Substitutions in a minibinder against a Thiothrix LuxR-family regulator

The target is a two-component transcriptional regulator of the LuxR family from Thiothrix.

Target sequence: MNILILDDHPLFAEAMRQVLLRLGNHVFVQMADSVGRALAFIDSGKCYDLILLDLKLPGLDGFAFMRVLHERLVTAPLIVVSASEDRAKVQQVMAAGAMGYIPKSSDAKTMLNVIHQVMAGNPCFPATSAEVIHFPARATTAPASVGISHRQFDILQLMEKGLSNKAMADTLDIAESTVKIHVSKLIAALAVHNRLACVMEAQRLGIL

Starting minibinder: SREEELRAYLAWLRHQLRLAQISYRRAQRRAAAGNTPEIEEKIRWYAEMIANLRRHIRGTEQALRELAQ

Here is the predicted structure of the unmutated complex.
């Protein structure tokens, strides 16, 4: 298991490394004290199974770094480690694609629990109220962030308006067979079963 | 609204599932090229992650169906 820690506080980063080594015998921990060093590791072809990320880094917002990871197709689950316990910050972190959040005030037991939950595929964020981690209801989601092209987005918009494949083909000045291929690819990309579900899913994702 | 929040959460879960599936397929390809106990442990770990993400997705889909009643 290959883990990246991105934090510029050397005593905290070392303490976290010691906690992570308790996960098992095949744990390798890479530490980076800057975004530039972390990117150099990633661009060298190293693959990570987990990334622990401090949002407060010299010279770069940690949210911008999460976007860079997405652009590089980094598939490792992300855990944000932060001094902040602000509910709005936690919601921003979750919306940006993190699977978990660890307050820097946490003890080792709490840190290990969050890590175990995230590694098991369970989202793990602190609840500051009993009820809900809120996602922004109509957050704008770029089509490329869900793996759909500009042409496929054009087709989604026409499908939402209720156009037939023939009507969409006429509107876009392409063959109807080309539209059918794009519709099939959209259904697969959005992991749905039919055209109506495709529009509903795109609306739920905030693409539409 | 609660419906919009559940739909946003569902989309987010499906994105996490796609990432886990890519990591799983990468681990399987590495095992085919030269299997080790470390790679086998990674495959089991990604399989568990995928199973739990699918469970969260099914639970969220059920909550959406109940709101539609």
């Amino acid at each position: 298991m290959n883990i990246l820690i991105l934090d510029d506080h050397p005593l905290f980063a070392e303490a976290m490394r010691q906690v992570l080594l308790r996960l098992g015998n095949h744990v390798f921990v890479q530490m980076a004290d800057s975004v530039g060093r972390a990117l150099a590791f990633i661009d060298s072809g190293k693959c990570y199974d987990l990334i622990l990320l401090d949002l407060k880094l010299p010279g770069l917002d940690g949210f911008a770094f999460m976007r860079v990871l997405h652009e590089r197709l980094v598939t490792a689950p992300l855990i944000v480690v932060s001094a902040s316990e602000d509910r709005a910050k936690v919601q921003q972190v979750m919306a940006a694609g993190a699977m978990g959040y660890i307050p820097k005030s946490s003890d080792a037991k709490t840190m290990l629990n969050v890590i175990h939950q995230v590694m098991a595929g369970n989202p793990c964020f602190p609840a500051t109220s009993a009820e809900v981690i809120h996602f922004p209801a109509r957050a704008t989601t770029a089509p490329a962030s869900v793996g759909i092209s500009h042409r496929q987005f054009d087709i989604l918009q026409l499908m939402e308006k209720g156009l037939s494949n023939k009507a969409m083909a006429d509107t876009l000045d392409i063959a109807e067979s080309t539209v059918k291929i794009h519709v099939s690819k959209l259904i697969a990309a959005l992991a749905v079963h039919n055209r109506l579900a495709c529009v509903m899913e795109a609306q739920r994702l905030g693409i539409l | 609204s609660r419906e919009e929040e559940l739909r946003a959460y569902l989309a987010w879960l499906r994105h996490q599932l796609r990432l886990a599936q890519i990591s799983y397929r990468r681990a399987q390809r590495r095992a085919a090229a030269g299997n080790t106990p470390e790679i086998e442990e990674k495959i089991r770990w990604y399989a568990e992650m995928i199973a739990n993400l699918r469970r969260h997705i099914r639970g969220t889909e059920q909550a959406l169906r109940e709101l539609a009643q």

However plausible they look, the structures and binding effects described here are computed predictions, not measurements.

Trial 1. W12->M replaces a tryptophan in binder helix 1 that lies against target M94, M99, P123 and F135 and hydrogen-bonds to the M94 backbone. On assessment, the binder is predicted to far outperform the starting design, and it becomes the parent for the next trial. M12 gives up the hydrogen bond and sits against target M94, G97 and P123. The pose shifts, bringing binder Y9 and L13 onto P123, while binder A8 and K42 lose their packing. A slimmer, flexible nonpolar side chain probably lets the helix settle better on this patch.

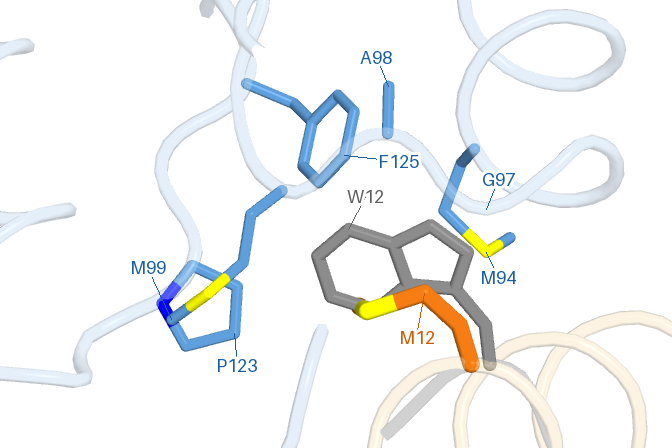
W12->M near target M94, G97 and P123, with the old binder laid onto the new pose, the old side chain gray, the new one orange and target residues blue. In every panel, a dashed line is a polar contact in that particular model; the text follows the consensus of the predictions, so the two can differ.

Trial 2. Y9->F removes the hydroxyl from a helix 1 ring that touches target M94, P123, F135 and P136. The variant's predicted binding falls short of the parent's, so Y9 stays. In a shifted pose, F9 keeps M94 and P123 but trades F135 and P136 for target V132. The hydroxyl may help seat the ring, although no hydrogen bond is seen that would explain the preference.

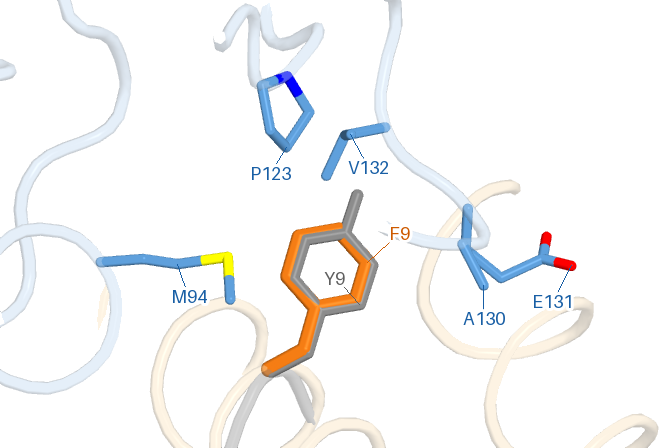
Y9->F near target M94, P123 and V132, with the old binder overlaid on the new pose.

Trial 3. M12->N puts a short amide where the binder's methionine meets target M94, G97 and P123. This polar substitution is predicted to weaken binding, and M12 is retained. N12 still touches M94 and G97 and gains a hydrogen bond to the target A98 backbone, but it no longer reaches P123. The new bond probably cannot repay the lost nonpolar packing and the cost of stripping water from an amide.

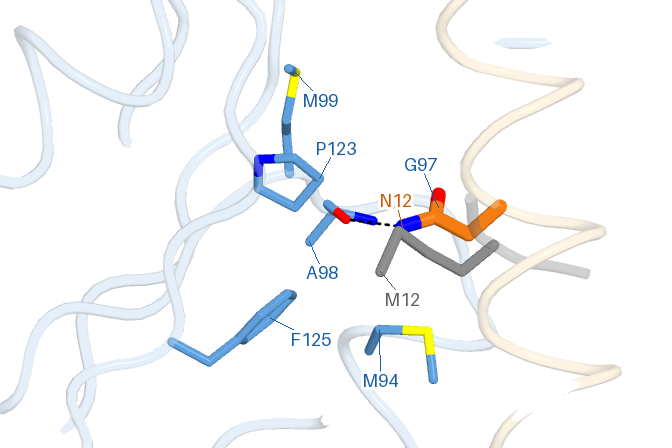
M12->N among target M94, G97, A98 and P123.

Trial 4. W45->R changes a helix 2 tryptophan that rests on target D49 and M119 and hydrogen-bonds to the M119 backbone. The bottom line is improved predicted binding, and this variant becomes the parent. R45 loses the backbone bond but stays against M119 and forms a salt bridge with D49. Arginine seems to suit this mixed surface, offering a charge to the carboxylate and an aliphatic stem for packing.

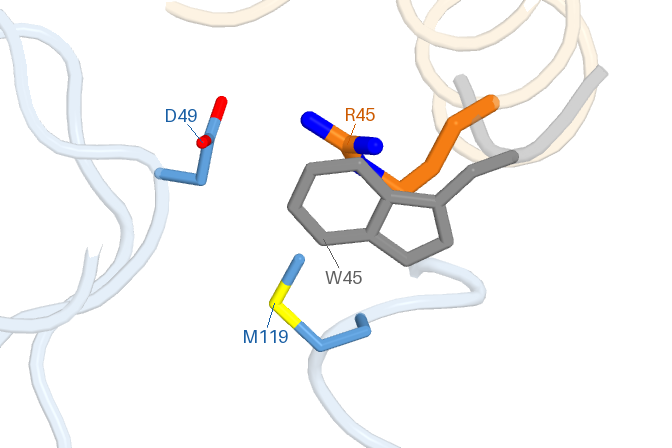
W45->R beside target D49 and M119.

Trial 5. H15->F swaps the ring of a helix 1 residue that leans on target H70. When modelled, the binder performs much like the parent, which keeps H15. F15 touches target H70 and G97, and as the pose adjusts, binder R26 hydrogen-bonds to the target L73 backbone and binder L53 reaches target M99. Binder M12 comes off G97, however, so the gains and losses may cancel.

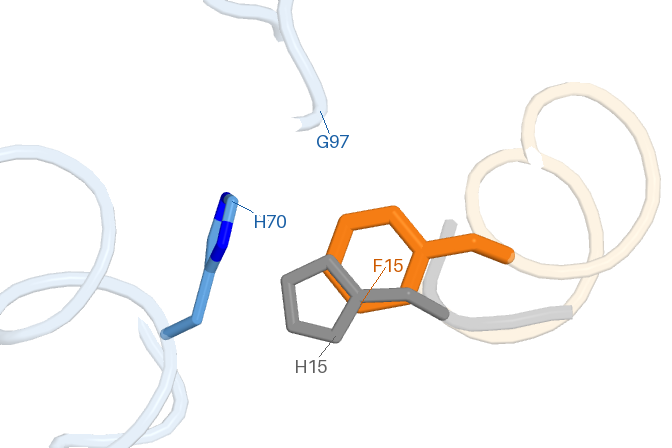
H15->F beside target H70 and G97.

Trial 6. H56->L replaces a helix 2 histidine that hydrogen-bonds to target N122 and lies against P123. The variant underperforms the parent in computed binding and is dropped. L56 only grazes target G121, N122 and P123. The binder also moves, so that its Y9 leaves target M94 and its M12 leaves target G97. The histidine's polar ring probably anchors a pose on which helix 1 also depends.

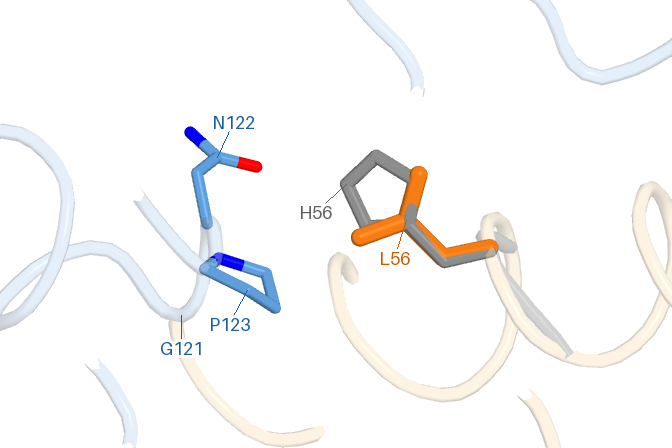
H56->L near target G121, N122 and P123, with the old binder overlaid on the new pose.

Trial 7. E5->D shortens a helix 1 acid that, in the parent, forms a salt bridge with target R87. This conservative substitution leaves predicted binding about as it is, and E5 stays. D5 makes only glancing contact with target R87, Q91, M94 and V132, while a shift brings binder M49 onto target P77. The salt bridge may be worth little, as is common for ion pairs at the rim of an interface.

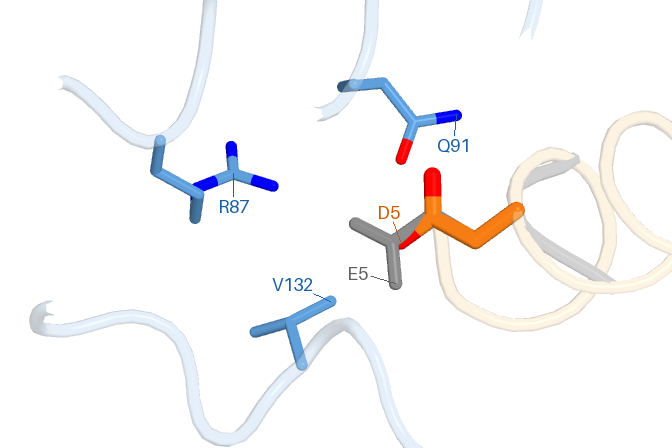
E5->D near target R87, Q91 and V132, with the old binder overlaid on the new pose.

Trial 8. L13->I moves the branch point of a helix 1 side chain that contacts target P123. On balance, predicted binding is essentially unaffected, and the parent keeps L13. The pose shifts and I13 scarcely reaches the proline. Close packing from this position appears dispensable, perhaps because other binder residues also cover P123.

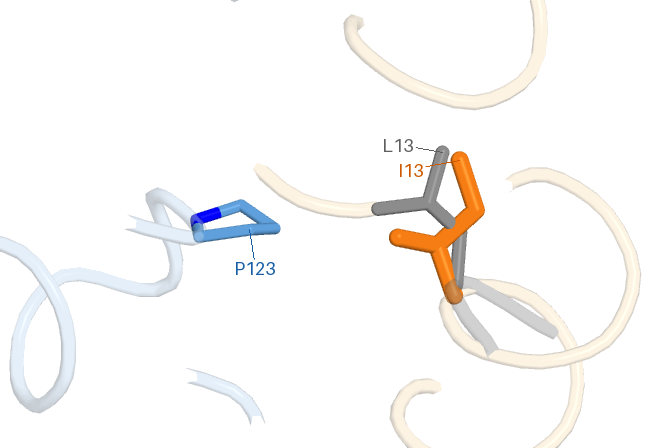
L13->I beside target P123, with the old binder overlaid on the new pose.

Trial 9. L53->F enlarges a helix 2 residue that sits over target G121. Assessed against the parent, the binder is predicted to perform about equally, so L53 remains. F53 covers both G121 and target M99. In the altered pose, binder N52 hydrogen-bonds to target R138, but binder R55 presses against that same arginine, putting like charges together, and binder Y46 loses its bond to target D49. There seems to be room for a ring, with no net benefit.

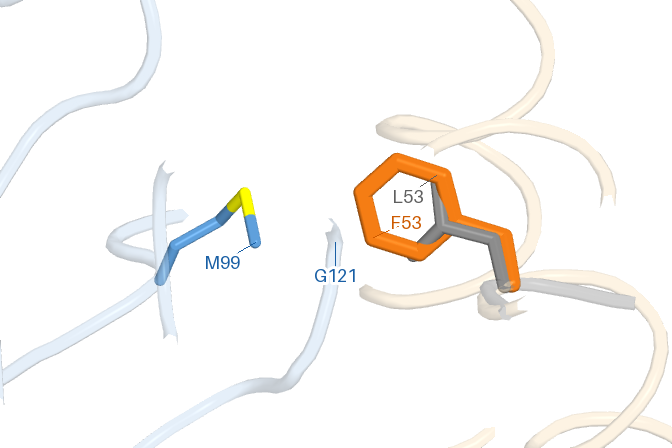
L53->F near target M99 and G121, with the old binder overlaid on the new pose.

Trial 10. N52->D puts a charge on a helix 2 residue that hydrogen-bonds to the target A120 backbone and touches G121. The variant's predicted binding falls far below the parent's, and N52 is kept. The pose shifts, and D52 stays on G121 and forms a salt bridge with target R138, but the backbone bond is gone. Asparagine can donate a hydrogen bond to a carbonyl and aspartate cannot, so the likely penalty is a carboxylate left close to a backbone oxygen.

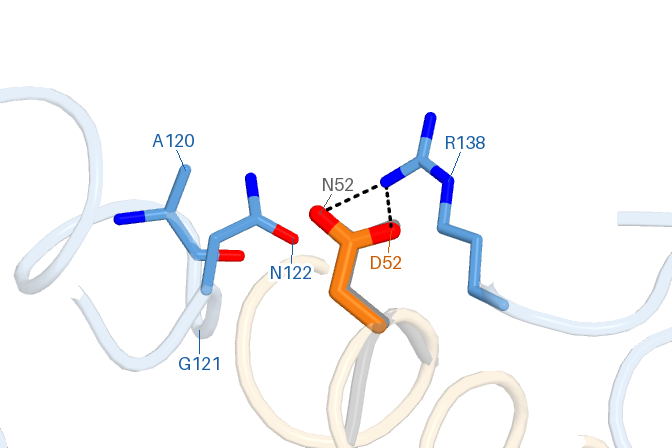
N52->D near target A120, G121 and R138, with the old binder overlaid on the new pose.

Trial 11. P37->E alters a helix 2 position with no persistent contact with the target. Adding this acid to the binder leaves modelled binding roughly unchanged, and it is not carried forward. E37 finds no lasting partner either, although the pose moves and binder R26 hydrogen-bonds to target T75. The position is probably too far from the target to matter much.

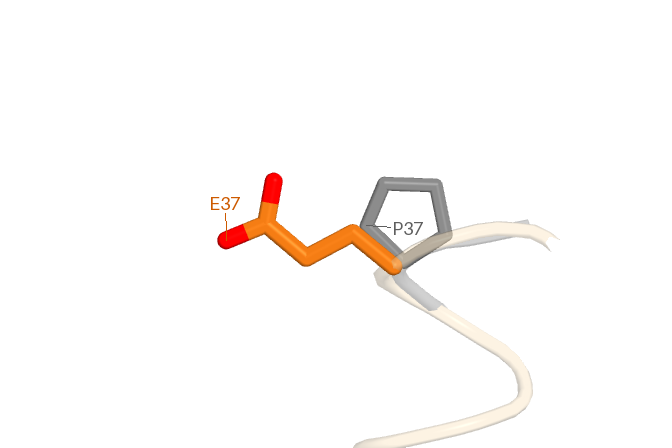
P37->E, with the old binder overlaid on the new pose and no target residue near enough to draw.

Trial 12. L53->S puts a small polar residue in place of the binder leucine covering target G121. The upshot is poorer predicted binding, so the leucine stays. S53 hardly touches the glycine, and a new contact between binder H56 and target A137 does not compensate. Since phenylalanine is tolerated here, the position probably needs enough nonpolar bulk to reach a residue that has no side chain to offer.

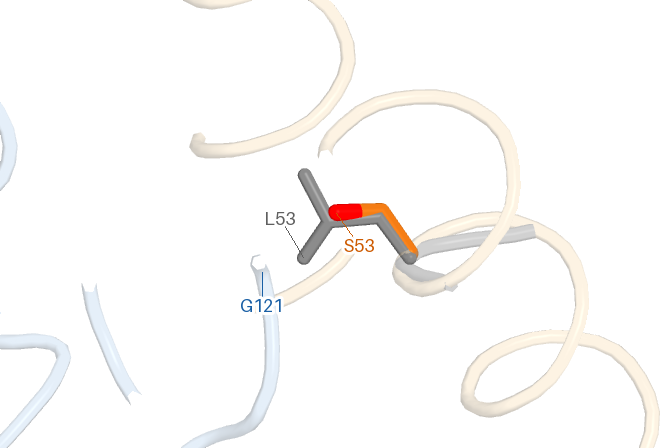
L53->S beside target G121, with the old binder overlaid on the new pose.

Trial 13. Q16->N shortens a helix 1 amide that hydrogen-bonds to the target G97 backbone and rests on M99. Once assessed, the binder is predicted to outperform the parent and takes its place. N16 makes the same contacts, but the pose shifts and binder L53 now meets target M99. The shorter side chain may draw the binder into a snugger fit, though its own contacts do not explain the gain.

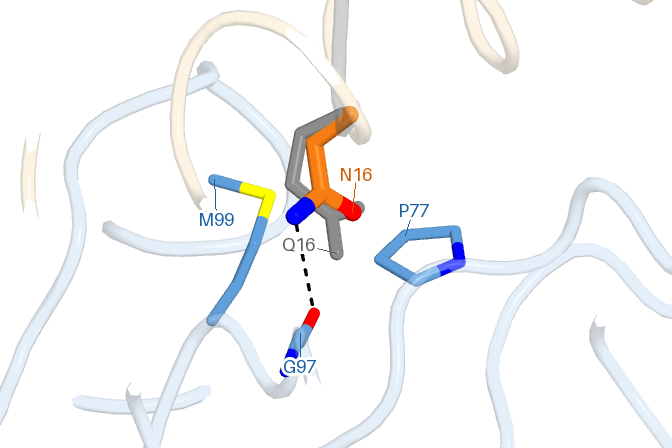
Q16->N near target P77, G97 and M99, with the old binder overlaid on the new pose.

Trial 14. Y46->A truncates a helix 2 tyrosine that hydrogen-bonds to target D49. The variant's computed binding parallels the parent's, and Y46 is retained. A46 has no consistent contact with the target. Binder E48 takes over from binder M49 on target A120, binder S23 loses its bond to target T75, and binder R45 comes off target M119. The tyrosine may be expendable because R45 still pairs with D49.

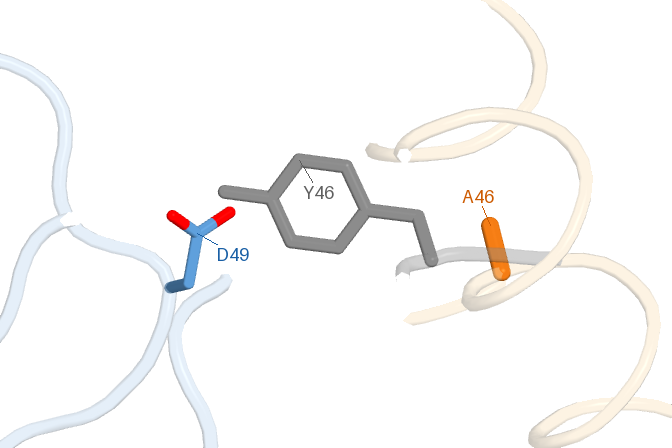
Y46->A beside target D49.

Trial 15. N16->L places a nonpolar side chain of similar size where the binder's amide bonds to the target G97 backbone and touches M99. This hydrophobic substitution is predicted to weaken binding sharply, so N16 stays. L16 keeps the M99 contact but cannot make the hydrogen bond. Both glutamine and asparagine supply that bond, which suggests that covering this stretch of backbone without a polar partner is costly.

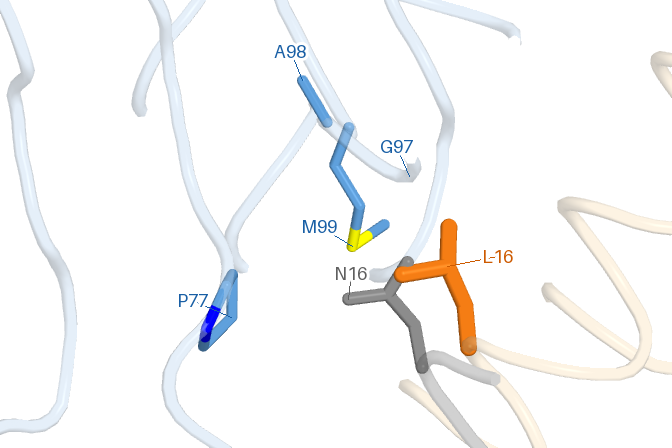
N16->L among target P77, G97, A98 and M99.

The best design overall carries W12->M/Q16->N/W45->R. It is predicted to bind far better than the starting design, and its interface is modelled with confidence.

Final minibinder: SREEELRAYLAMLRHNLRLAQISYRRAQRRAAAGNTPEIEEKIRRYAEMIANLRRHIRGTEQALRELAQ

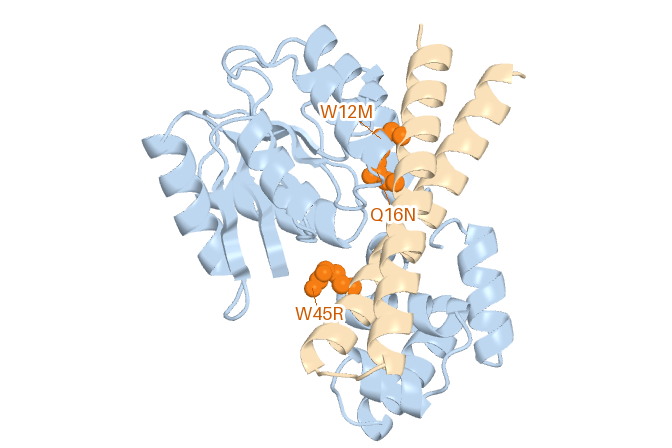
The whole final complex, with the target pale blue, the binder pale orange and the side chains that differ from the start as orange spheres.

The predictions favor a binder that covers the nonpolar surface around target M94, M99, G121 and P123 while satisfying the nearby backbone. For packing, they prefer methionine at binder position 12 over tryptophan or asparagine, tyrosine over phenylalanine at 9, and a sizeable nonpolar residue such as leucine or phenylalanine at 53. For polar contacts, they favor asparagines at binder positions 16 and 52, bonded to the backbone of target G97 and A120 respectively, histidine at 56 for target N122, and arginine at 45 for target D49.

Binder positions 5, 13, 15, 37 and 46 tolerate the substitutions tried. The predictions argue against serine at 53 and leucine at 56, and most strongly against giving up the amides at 16 and 52, where neither retained packing nor a new salt bridge appears to make up for a lost backbone hydrogen bond.